# Fitting a minibinder to a helical surface of RecX

This site on the regulatory protein RecX from Bacteroidales poses a problem of mixed chemistry. A phenylalanine, prolines, alanines and isoleucines offer nonpolar surface, but arginines, acidic side chains and backbone polar groups lie among them. A binder has to cover the greasy parts without cutting the polar ones off from water or a hydrogen-bond partner. All structures and outcomes here are computed, and none has been measured.

Target sequence: MKKELSPEEALYRAAALCSTAERCKSEIEEKLSRWGISASETHRIVDRLEQEKYIDESRYCRSFVNDKIRFDHWGRIKITAALRQKKINNEHIQAALSQIDEGYYRTLLQEILTKKRSSLGNEESPANRAKLARFAISRGFEPGLVFTLLDTTCNRNLYDDQPST

Starting minibinder: MKVDEKALKELAKKVGISESKFDMFFSVTKEYFPDNPEELQKMVLSYFKNFVGNNEKKRKEIKKYEKKLQ

Structure prediction before any mutation:
Amino acid sequence: MKKELSPEEALYRAAALCSTAERCKSEIEEKLSRWGISASETHRIVDRLEQEKYIDESRYCRSFVNDKIRFDHWGRIKITAALRQKKINNEHIQAALSQIDEGYYRTLLQEILTKKRSSLGNEESPANRAKLARFAISRGFEPGLVFTLLDTTCNRNLYDDQPST
Amino acid sequence: MKVDEKALKELAKKVGISESKFDMFFSVTKEYFPDNPEELQKMVLSYFKNFVGNNEKKRKEIKKYEKKLQ
């Protein structure tokens, strides 16, 4: 691969990358820099790609959030940090996060904790509770939600006493 | 710029959160958010609100504490 592409060749190549997967501005800027494209030409190319909808950071955020929750099981805090690292506008980030189904998100966290609890031997101890909390928080789930789920035992108290809404 | 852990622990007791539950929540949360004491305090108070739910007396204790912070 040539390291110094013409701006026209770089535009074509960047558009092709955008056609294969969602790309954000910072990802394309990094590629153009590695190809030897000047900063001024990079801004022009990225502006052109955005104008023609090859790049759309609102669309990028929605795809990123969906993928990270569904396939990598990240919580909102980790997703937000990763998107901010990509220099994406906070309004795009918050809009994409707001589209998450809260019931799905909570159920995912419950499943993650249940599987982790099984790997720890299922004993309810302060040490295991702390390990579970750290595991979930390190994946980006909010501490309040994590501890609420750890403190609430739908399987013991509610099951034994019949559900009382 | 400091979180008053002792005051928060006393509030936790007033709203029915055991010392061990509070200590674990506070220590683990601080471990992951060490550089923003205002956010840590907000997370702790949010946890208390979620724990007490609709209990009016306990929510009033939390609001009373929040007003002292202003």
């Amino acid at each position: 691969m040539k390291k110094e592409l013409s701006p026209e060749e770089a535009l074509y190549r960047a558009a092709a990358l955008c056609s294969t997967a969602e790309r954000c501005k910072s990802e394309i800027e990094e590629k153009l820099s590695r190809w030897g494209i000047s900063a001024s030409e990079t801004h022009r190319i990225v502006d052109r790609l955005e104008q023609e909808k090859y790049i759309d950071e609102s669309r990028y955020c929605r795809s990123f959030v969906n993928d990270k929750i569904r396939f990598d099981h990240w919580g909102r805090i980790k997703i937000t940090a990763a998107l901010r690292q990509k220099k994406i506008n906070n309004e795009h980030i918050q809009a994409a996060l707001s589209q998450i189904d809260e019931g799905y998100y909570r159920t995912l966290l419950q499943e993650i904790l249940t599987k982790k609890r099984s790997s720890l031997g299922n004993e309810e101890s302060p040490a295991n509770r702390a390990k579970l909390a750290r595991f979930a928080i390190s994946r980006g789930f909010e501490p309040g939600l994590v501890f609420t789920l750890l403190d609430t035992t739908c399987n013991r108290n509610l099951y034994d006493d019949q559900p009382s809404t | 710029m400091k979180v008053d852990e002792k005051a928060l622990k006393e509030l936790a007791k007033k709203v029915g959160i055991s010392e061990s539950k509070f200590d674990m929540f506070f220590s683990v949360t601080k471990e992951y958010f060490p550089d923003n004491p205002e956010e840590l305090q907000k997370m702790v108070l949010s946890y208390f609100k979620n724990f007490v739910g609709n209990n009016e007396k306990k929510r009033k204790e939390i609001k009373k504490y929040e007003k002292k912070l202003q």

The binder has 70 residues, so every higher residue number belongs to RecX. At the start, binder helix 2 lays Met24, Phe25 and Val28 around target Phe147, while Glu31 and Tyr32 engage target Arg134. From helix 3, Met43 touches target Pro143 and Tyr47 hydrogen-bonds to target Asp151. Each mutant is made from the running best and compared with it.

## 1. M43Q

M43Q ranks far better than the starting design and is carried forward. In helix 3, the methionine rests only against target Pro143. Glutamine keeps that contact, reaches Glu142 and hydrogen-bonds to the backbone of Gly144, while binder Asn50 gains a hydrogen bond and packing with target Thr148. The amide probably helps by satisfying a backbone polar group while offering much the same reach as methionine.

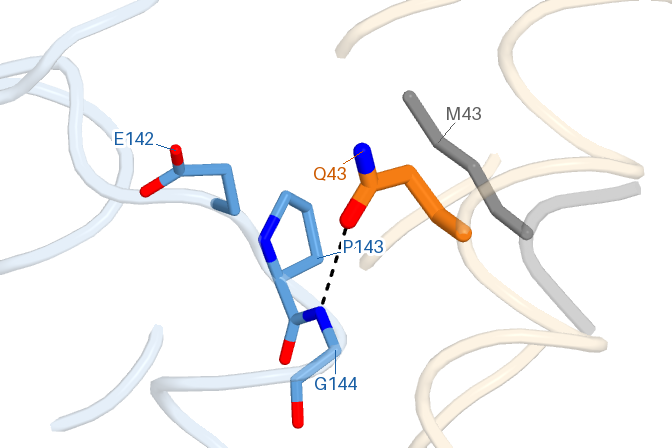
M43Q beside target Glu142, Pro143 and Gly144, with the old side chain gray, the new one orange and target residues blue. Each close-up shows one of several predicted models, with close polar atoms joined by dashes; the text goes by what most predictions agree on, which may be fewer bonds.

## 2. V28I

With V28I, computed binding goes up, and the change joins the running best. Valine in helix 2 lies against target Arg134 and Phe147, and isoleucine extends that contact to Ala130. The extra carbon likely fills a small gap while preserving the branched, nonpolar shape.

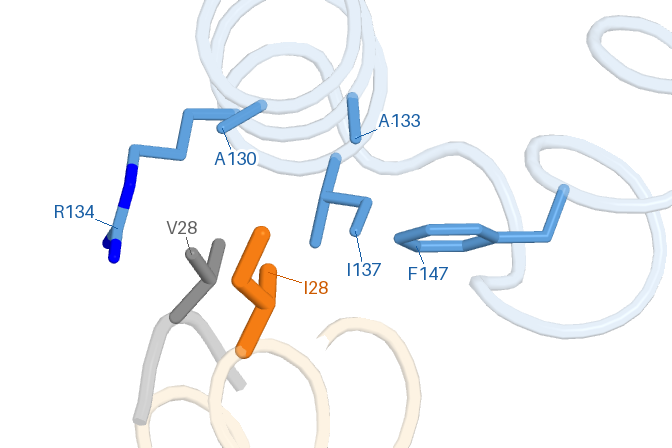
V28I among target Ala130, Arg134 and Phe147.

## 3. Y32L

Y32L ranks far worse. In the running best, this helix 2 tyrosine covers target Ile137 and Ser138. Leucine keeps Ile137 but trades Ser138 for Pro143, the binder shifts, and its Gln43 loses touch with target Glu142. Nonpolar character alone seems insufficient to preserve the fit.

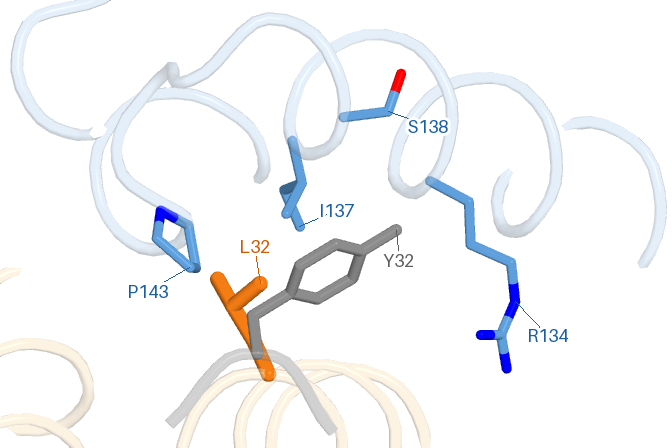
Y32L with target Arg134, Ile137, Ser138 and Pro143.

## 4. Y32D

Y32D is computed to be strongly unfavorable, so tyrosine stays. Aspartate contacts only target Ile137, and binder Gln43 again parts from target Glu142. Lost packing and a charge placed against a hydrophobic side chain are plausible costs.

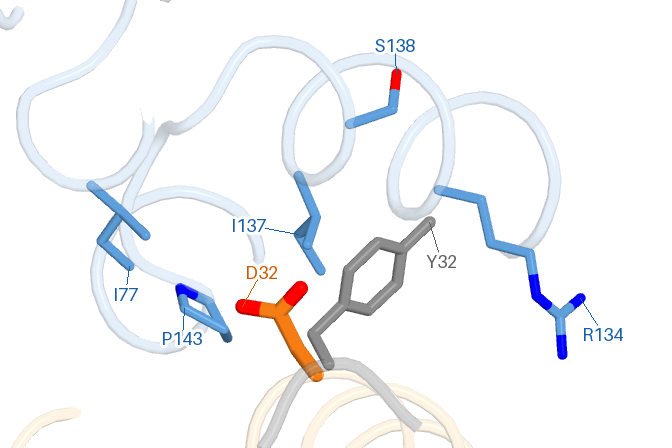
Y32D near target Ile77, Ile137, Ser138 and Pro143.

## 5. S20M

S20M leaves the ranking about the same and is not kept. Neither side chain at this helix 2 position holds a lasting contact with RecX. The binder moves on the target, but the added nonpolar surface apparently finds nothing to cover.

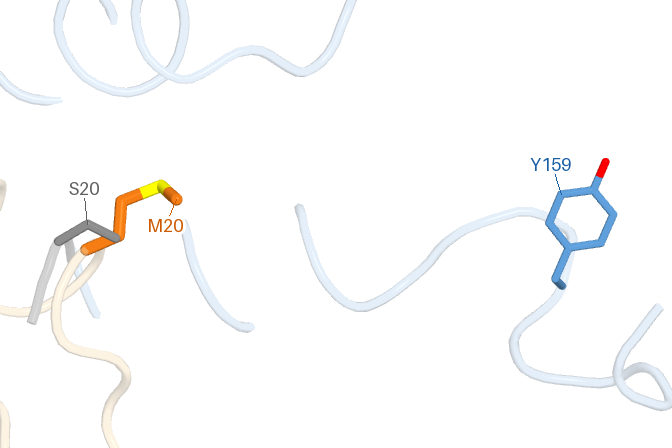
S20M shown with target Tyr159.

## 6. E31S

After E31S, computed binding is essentially unchanged, and the running best retains glutamate. The salt bridge from helix 2 to target Arg134 becomes a hydrogen bond from serine. This suggests that a neutral polar partner serves the arginine about as well as a charged one.

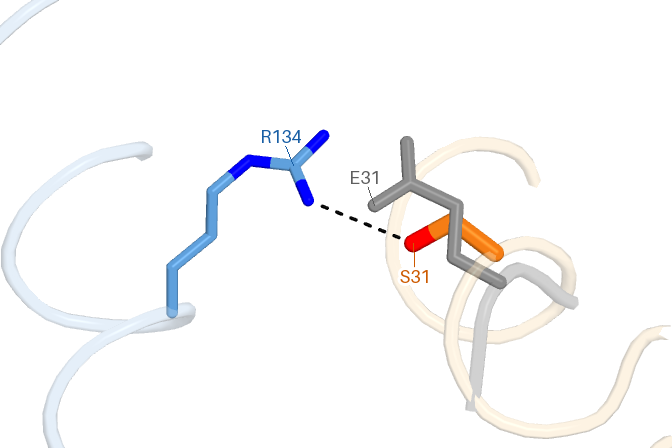
E31S beside target Arg134.

## 7. M24Y

Computed binding goes down with M24Y. The helix 2 methionine nestles among target Pro126, Arg129, Ala130 and Phe147. Tyrosine packs against the last three and Tyr159, and hydrogen-bonds to the backbone of Pro126 and Ala130. However, the binder is displaced and its Phe25 leaves target Gly144, so accommodating the rigid ring may cost more than the new bonds return.

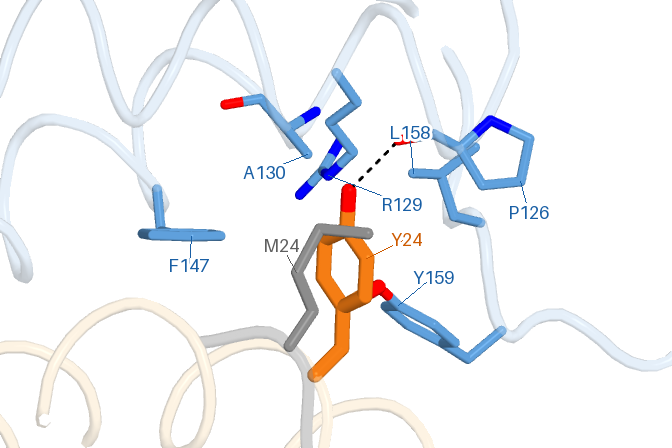
M24Y among target Pro126, Arg129, Ala130, Phe147 and Tyr159.

## 8. K58M

K58M is computed to be neutral and is not carried forward. The position is in helix 4, where neither lysine nor methionine consistently meets the target. That probably explains why removing the charge matters so little.

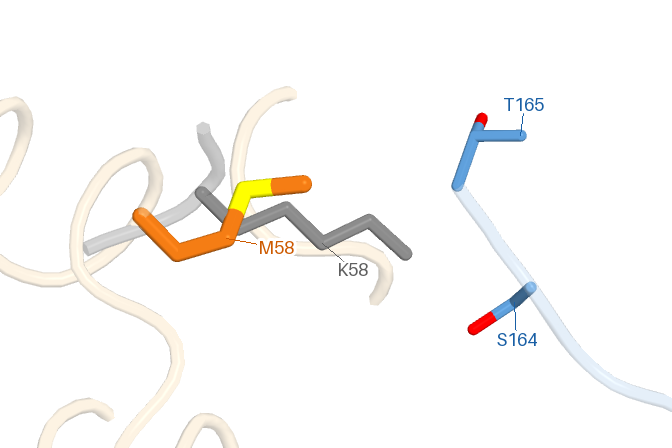
K58M shown with target Ser164 and Thr165.

## 9. I28V/F51Q

The pair I28V/F51Q ranks far worse. Returning to valine gives up target Ala130, while in helix 3 a glancing phenylalanine contact with target Asp151 becomes a glutamine hydrogen bond. Mutant 2 shows valine to be the poorer choice on its own. The larger drop here suggests that F51Q also costs something despite its new bond, though it is not tested alone.

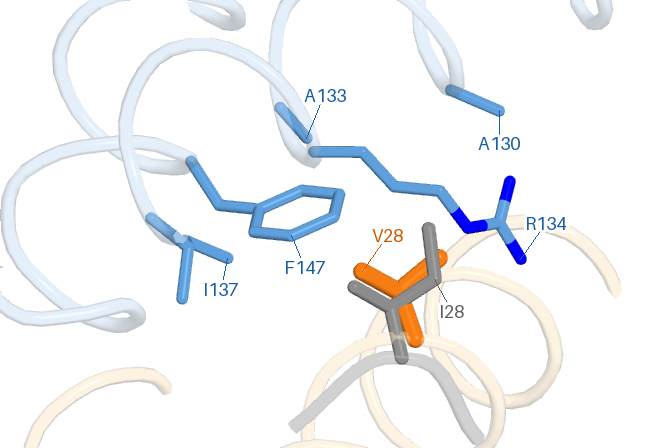
I28V among target Ala130, Arg134 and Phe147.

## 10. M24E/Y32F

M24E/Y32F ranks about level with the running best, which stands. Binder Glu24 gives up target Pro126 and Ala130 but forms a salt bridge with Arg129 and a hydrogen bond with Tyr159. Binder Phe32 keeps target Ile137 and Ser138 and adds Arg134. As the binder resettles, its Ile28 reaches target Ala133, and its Gln43 loses both the Glu142 contact and the Gly144 bond. Gains and losses may cancel.

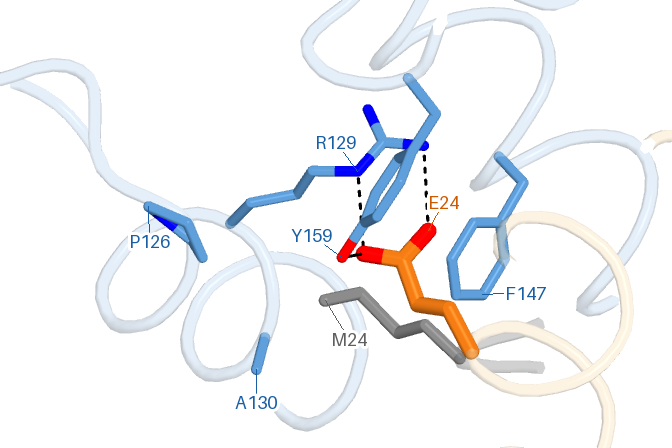
M24E with target Arg129, Phe147 and Tyr159.

## 11. F25W/N50L

For F25W/N50L, computed binding falls sharply. In the running best, Phe25 of helix 2 covers target Pro143, Gly144 and Phe147, and Asn50 of helix 3 hydrogen-bonds to target Thr148. The mutant cannot be placed reliably on RecX, so its contacts are unknown. Tryptophan may crowd the interface, and a leucine side chain cannot make the hydrogen bond, but neither change can be singled out.

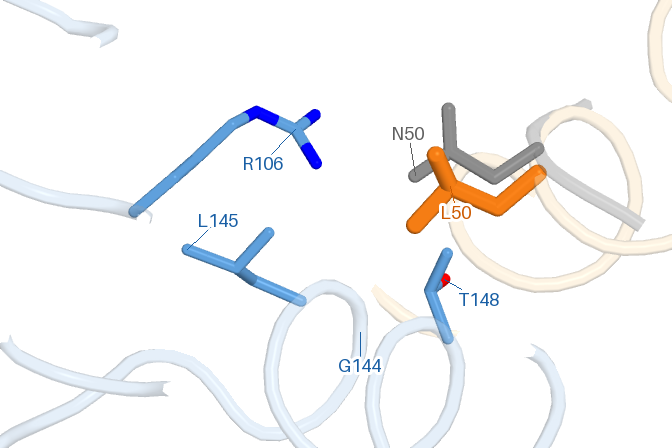
N50L, overlaid on the earlier design's pose, near target Gly144, Leu145 and Thr148.

## 12. M24D

M24D makes little difference to the ranking, and methionine is retained. Aspartate exchanges all of the methionine's contacts for packing and a hydrogen bond with target Tyr159. Elsewhere, binder Gly16 gains a backbone-to-backbone hydrogen bond with target Gln162, and binder Phe25 loses target Gly144. Polar contacts toward the target's C-terminus appear to compensate for the lost nonpolar ones.

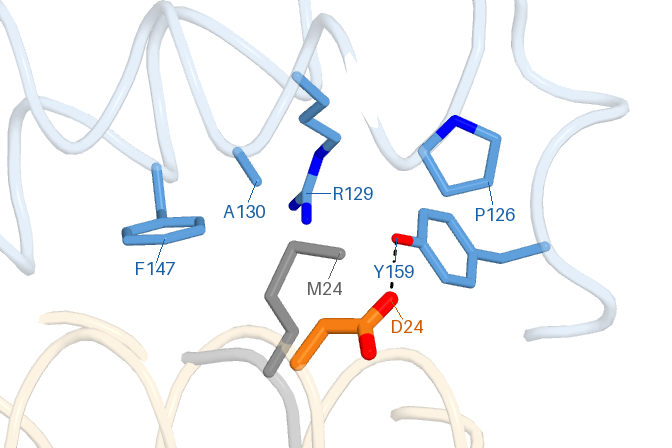
M24D with target Pro126, Arg129, Ala130, Phe147 and Tyr159.

## 13. G16L/S18H

G16L/S18H is computed to be highly unfavorable. Both positions lie in the loop before helix 2, where Gly16 only grazes target Gln162 and Thr165 and Ser18 has no regular target partner. No dependable complex emerges for the mutant, and such sparse contacts do not explain the drop. One possibility is that the loop needs a backbone shape that glycine adopts easily.

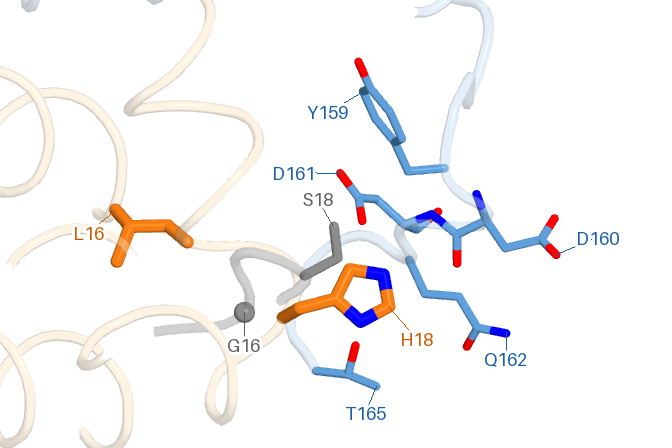
G16L and S18H, overlaid on the earlier design's pose, with target Tyr159, Gln162 and Thr165.

## 14. K58Q

With K58Q, the ranking holds steady and the running best keeps lysine. Glutamine, like lysine and methionine, makes no persistent contact with RecX. This helix 4 position seems indifferent to charged, polar or nonpolar side chains.

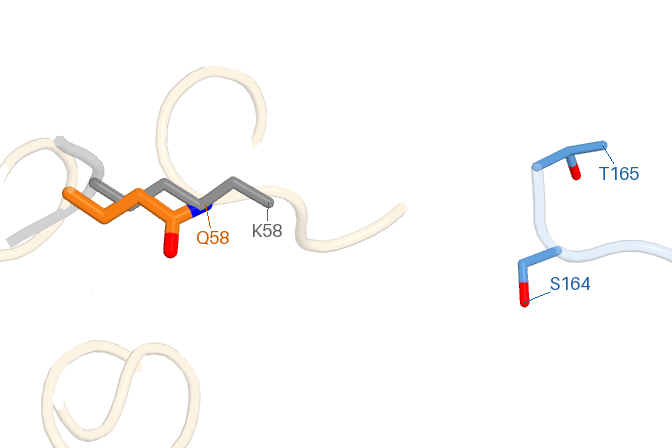
K58Q shown with target Ser164 and Thr165.

## 15. F25V/E39M

F25V/E39M ranks better, and both changes enter the running best. Binder Val25 keeps target Phe147 but releases Pro143 and Gly144. In helix 3, Met39 brushes target Ile77, where glutamate has no stable contact. The binder repositions, and its Glu31 now packs against target Arg134. A smaller residue at 25 may let helix 2 seat more comfortably, or methionine may better suit the surroundings of Ile77; the pair does not separate these effects.

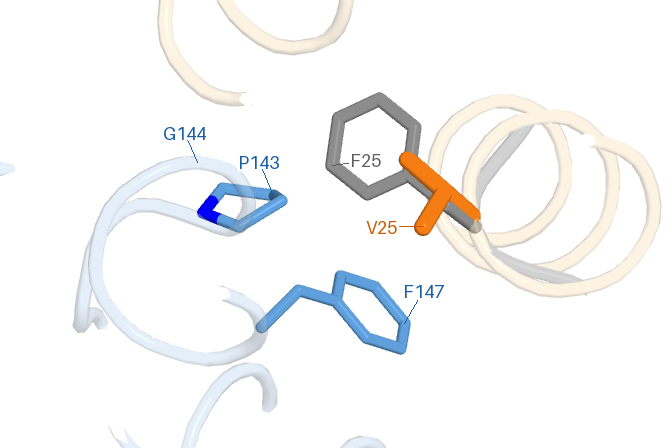
F25V beside target Pro143, Gly144 and Phe147.

## 16. Y32A/F51W

Computed binding stays about the same with Y32A/F51W, and neither change is kept. In the running best, Tyr32 now lies against target Arg134, Ile137 and Ser138 and hydrogen-bonds to the Arg134 backbone, whereas alanine scarcely reaches Ile137. Binder Trp51 skims target Asp151, as phenylalanine does, along with Arg156 and Gln162, and binder Met39 settles onto target Ile77. These contacts may offset the loss. In this combination, at least, a ring at 32 is dispensable.

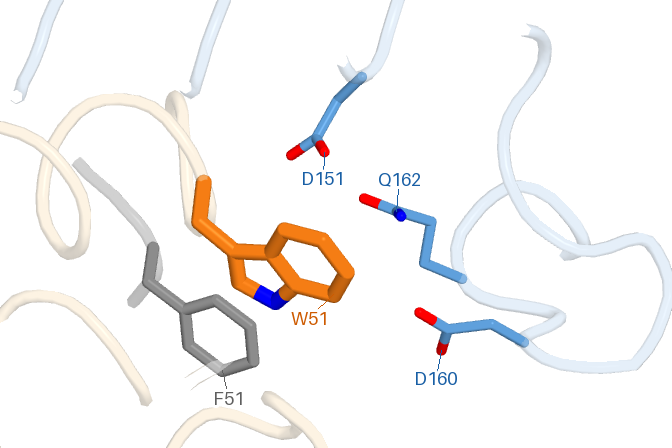
F51W with target Asp151, Asp160 and Gln162.

## 17. I28Y

I28Y sends computed binding far down. Tyrosine touches the same target residues as isoleucine, namely Ala130, Arg134 and Phe147, but binder Glu31 no longer packs against Arg134. That difference hardly explains so large a drop. The ring is probably too bulky, and its hydroxyl may be partly buried without a partner.

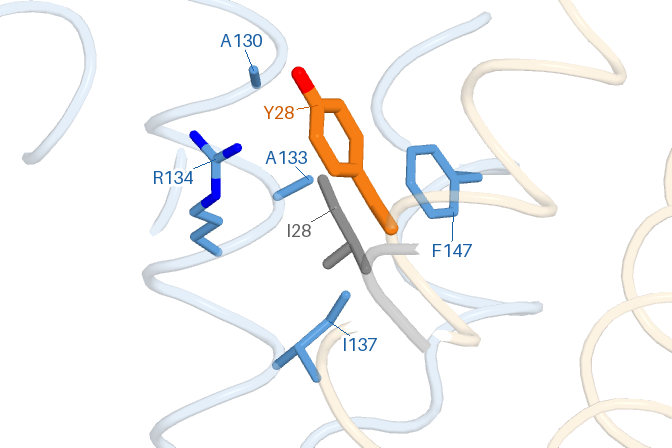
I28Y among target Ala130, Arg134 and Phe147.

## 18. I28F

I28F ranks worse than the running best. Phenylalanine adds target Ala133 to the isoleucine's contacts, but binder Met24 loses target Pro126 and Ala130, and binder Glu31 loses its packing against Arg134. The ring seems to prop its neighbors away from the surface. The milder penalty relative to tyrosine fits an added cost for the hydroxyl.

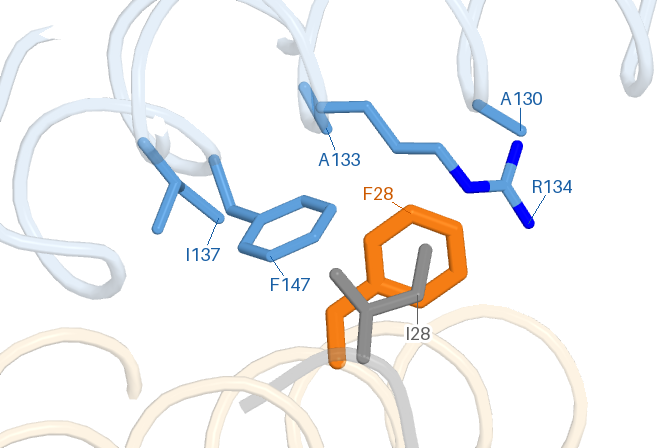
I28F among target Ala130, Ala133, Arg134 and Phe147.

## 19. I28E

I28E is computed to be very unfavorable. Isoleucine sits against target Ala130, Arg134 and Phe147, whereas the glutamate mutant has no trustworthy bound arrangement. Burying a carboxylate in this largely nonpolar spot likely costs more than the nearby arginine could repay.

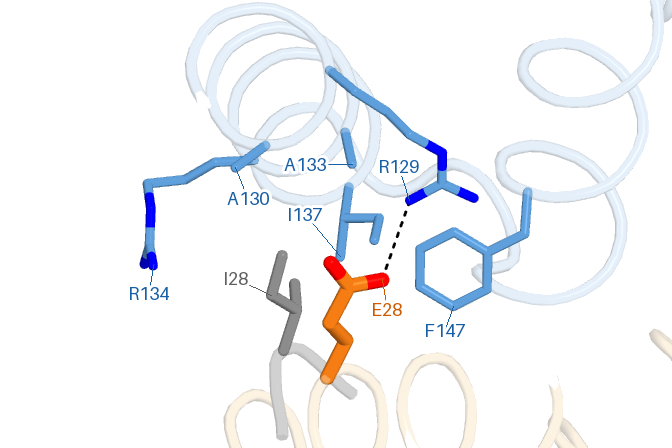
I28E with target Arg129, Ala130, Arg134 and Phe147.

## The overall best and what RecX wants

The overall best is mutant 15, which carries F25V/V28I/E39M/M43Q. It ranks far better than the start, and its interface is predicted with confidence.

Final sequence: MKVDEKALKELAKKVGISESKFDMVFSITKEYFPDNPEMLQKQVLSYFKNFVGNNEKKRKEIKKYEKKLQ

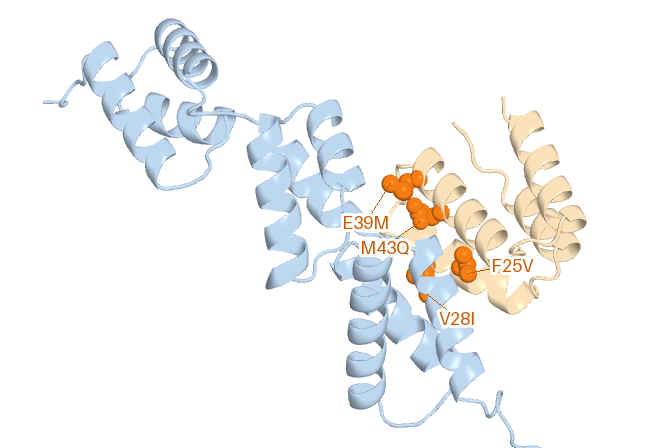
The whole final complex, with RecX pale blue, the binder pale orange and the side chains that differ from the start as orange spheres.

The predictions favor a compact nonpolar cluster around target Phe147, formed by binder Met24, Val25 and Ile28 with Tyr47 alongside. Position 28 shows the clearest preference: isoleucine outranks the smaller valine, both rings and glutamate. Position 24 accepts methionine or an acidic residue that reaches target Tyr159, but tyrosine is disfavored. Valine at 25 is supported only together with Met39.

Around that cluster, the predictions favor well-placed polar groups, above all binder Gln43 against the backbone of target Gly144. Binder Asn50 bonds to target Thr148, and binder Lys21 and Tyr47 pair with target Asp151. Either glutamate or serine at 31 serves target Arg134. Binder Thr29 and Phe33 cover target Pro143, though neither is varied. Tyrosine is the best-supported choice at 32, where phenylalanine and alanine hold level in double mutants but leucine and aspartate fare badly.

The predictions argue against rings or a negative charge at 28, and against the pairs F25W/N50L, G16L/S18H and I28V/F51Q. Positions 20 and 58 tolerate the changes tried but offer no computed gain. An added contact is best judged by whether the neighboring residues keep theirs.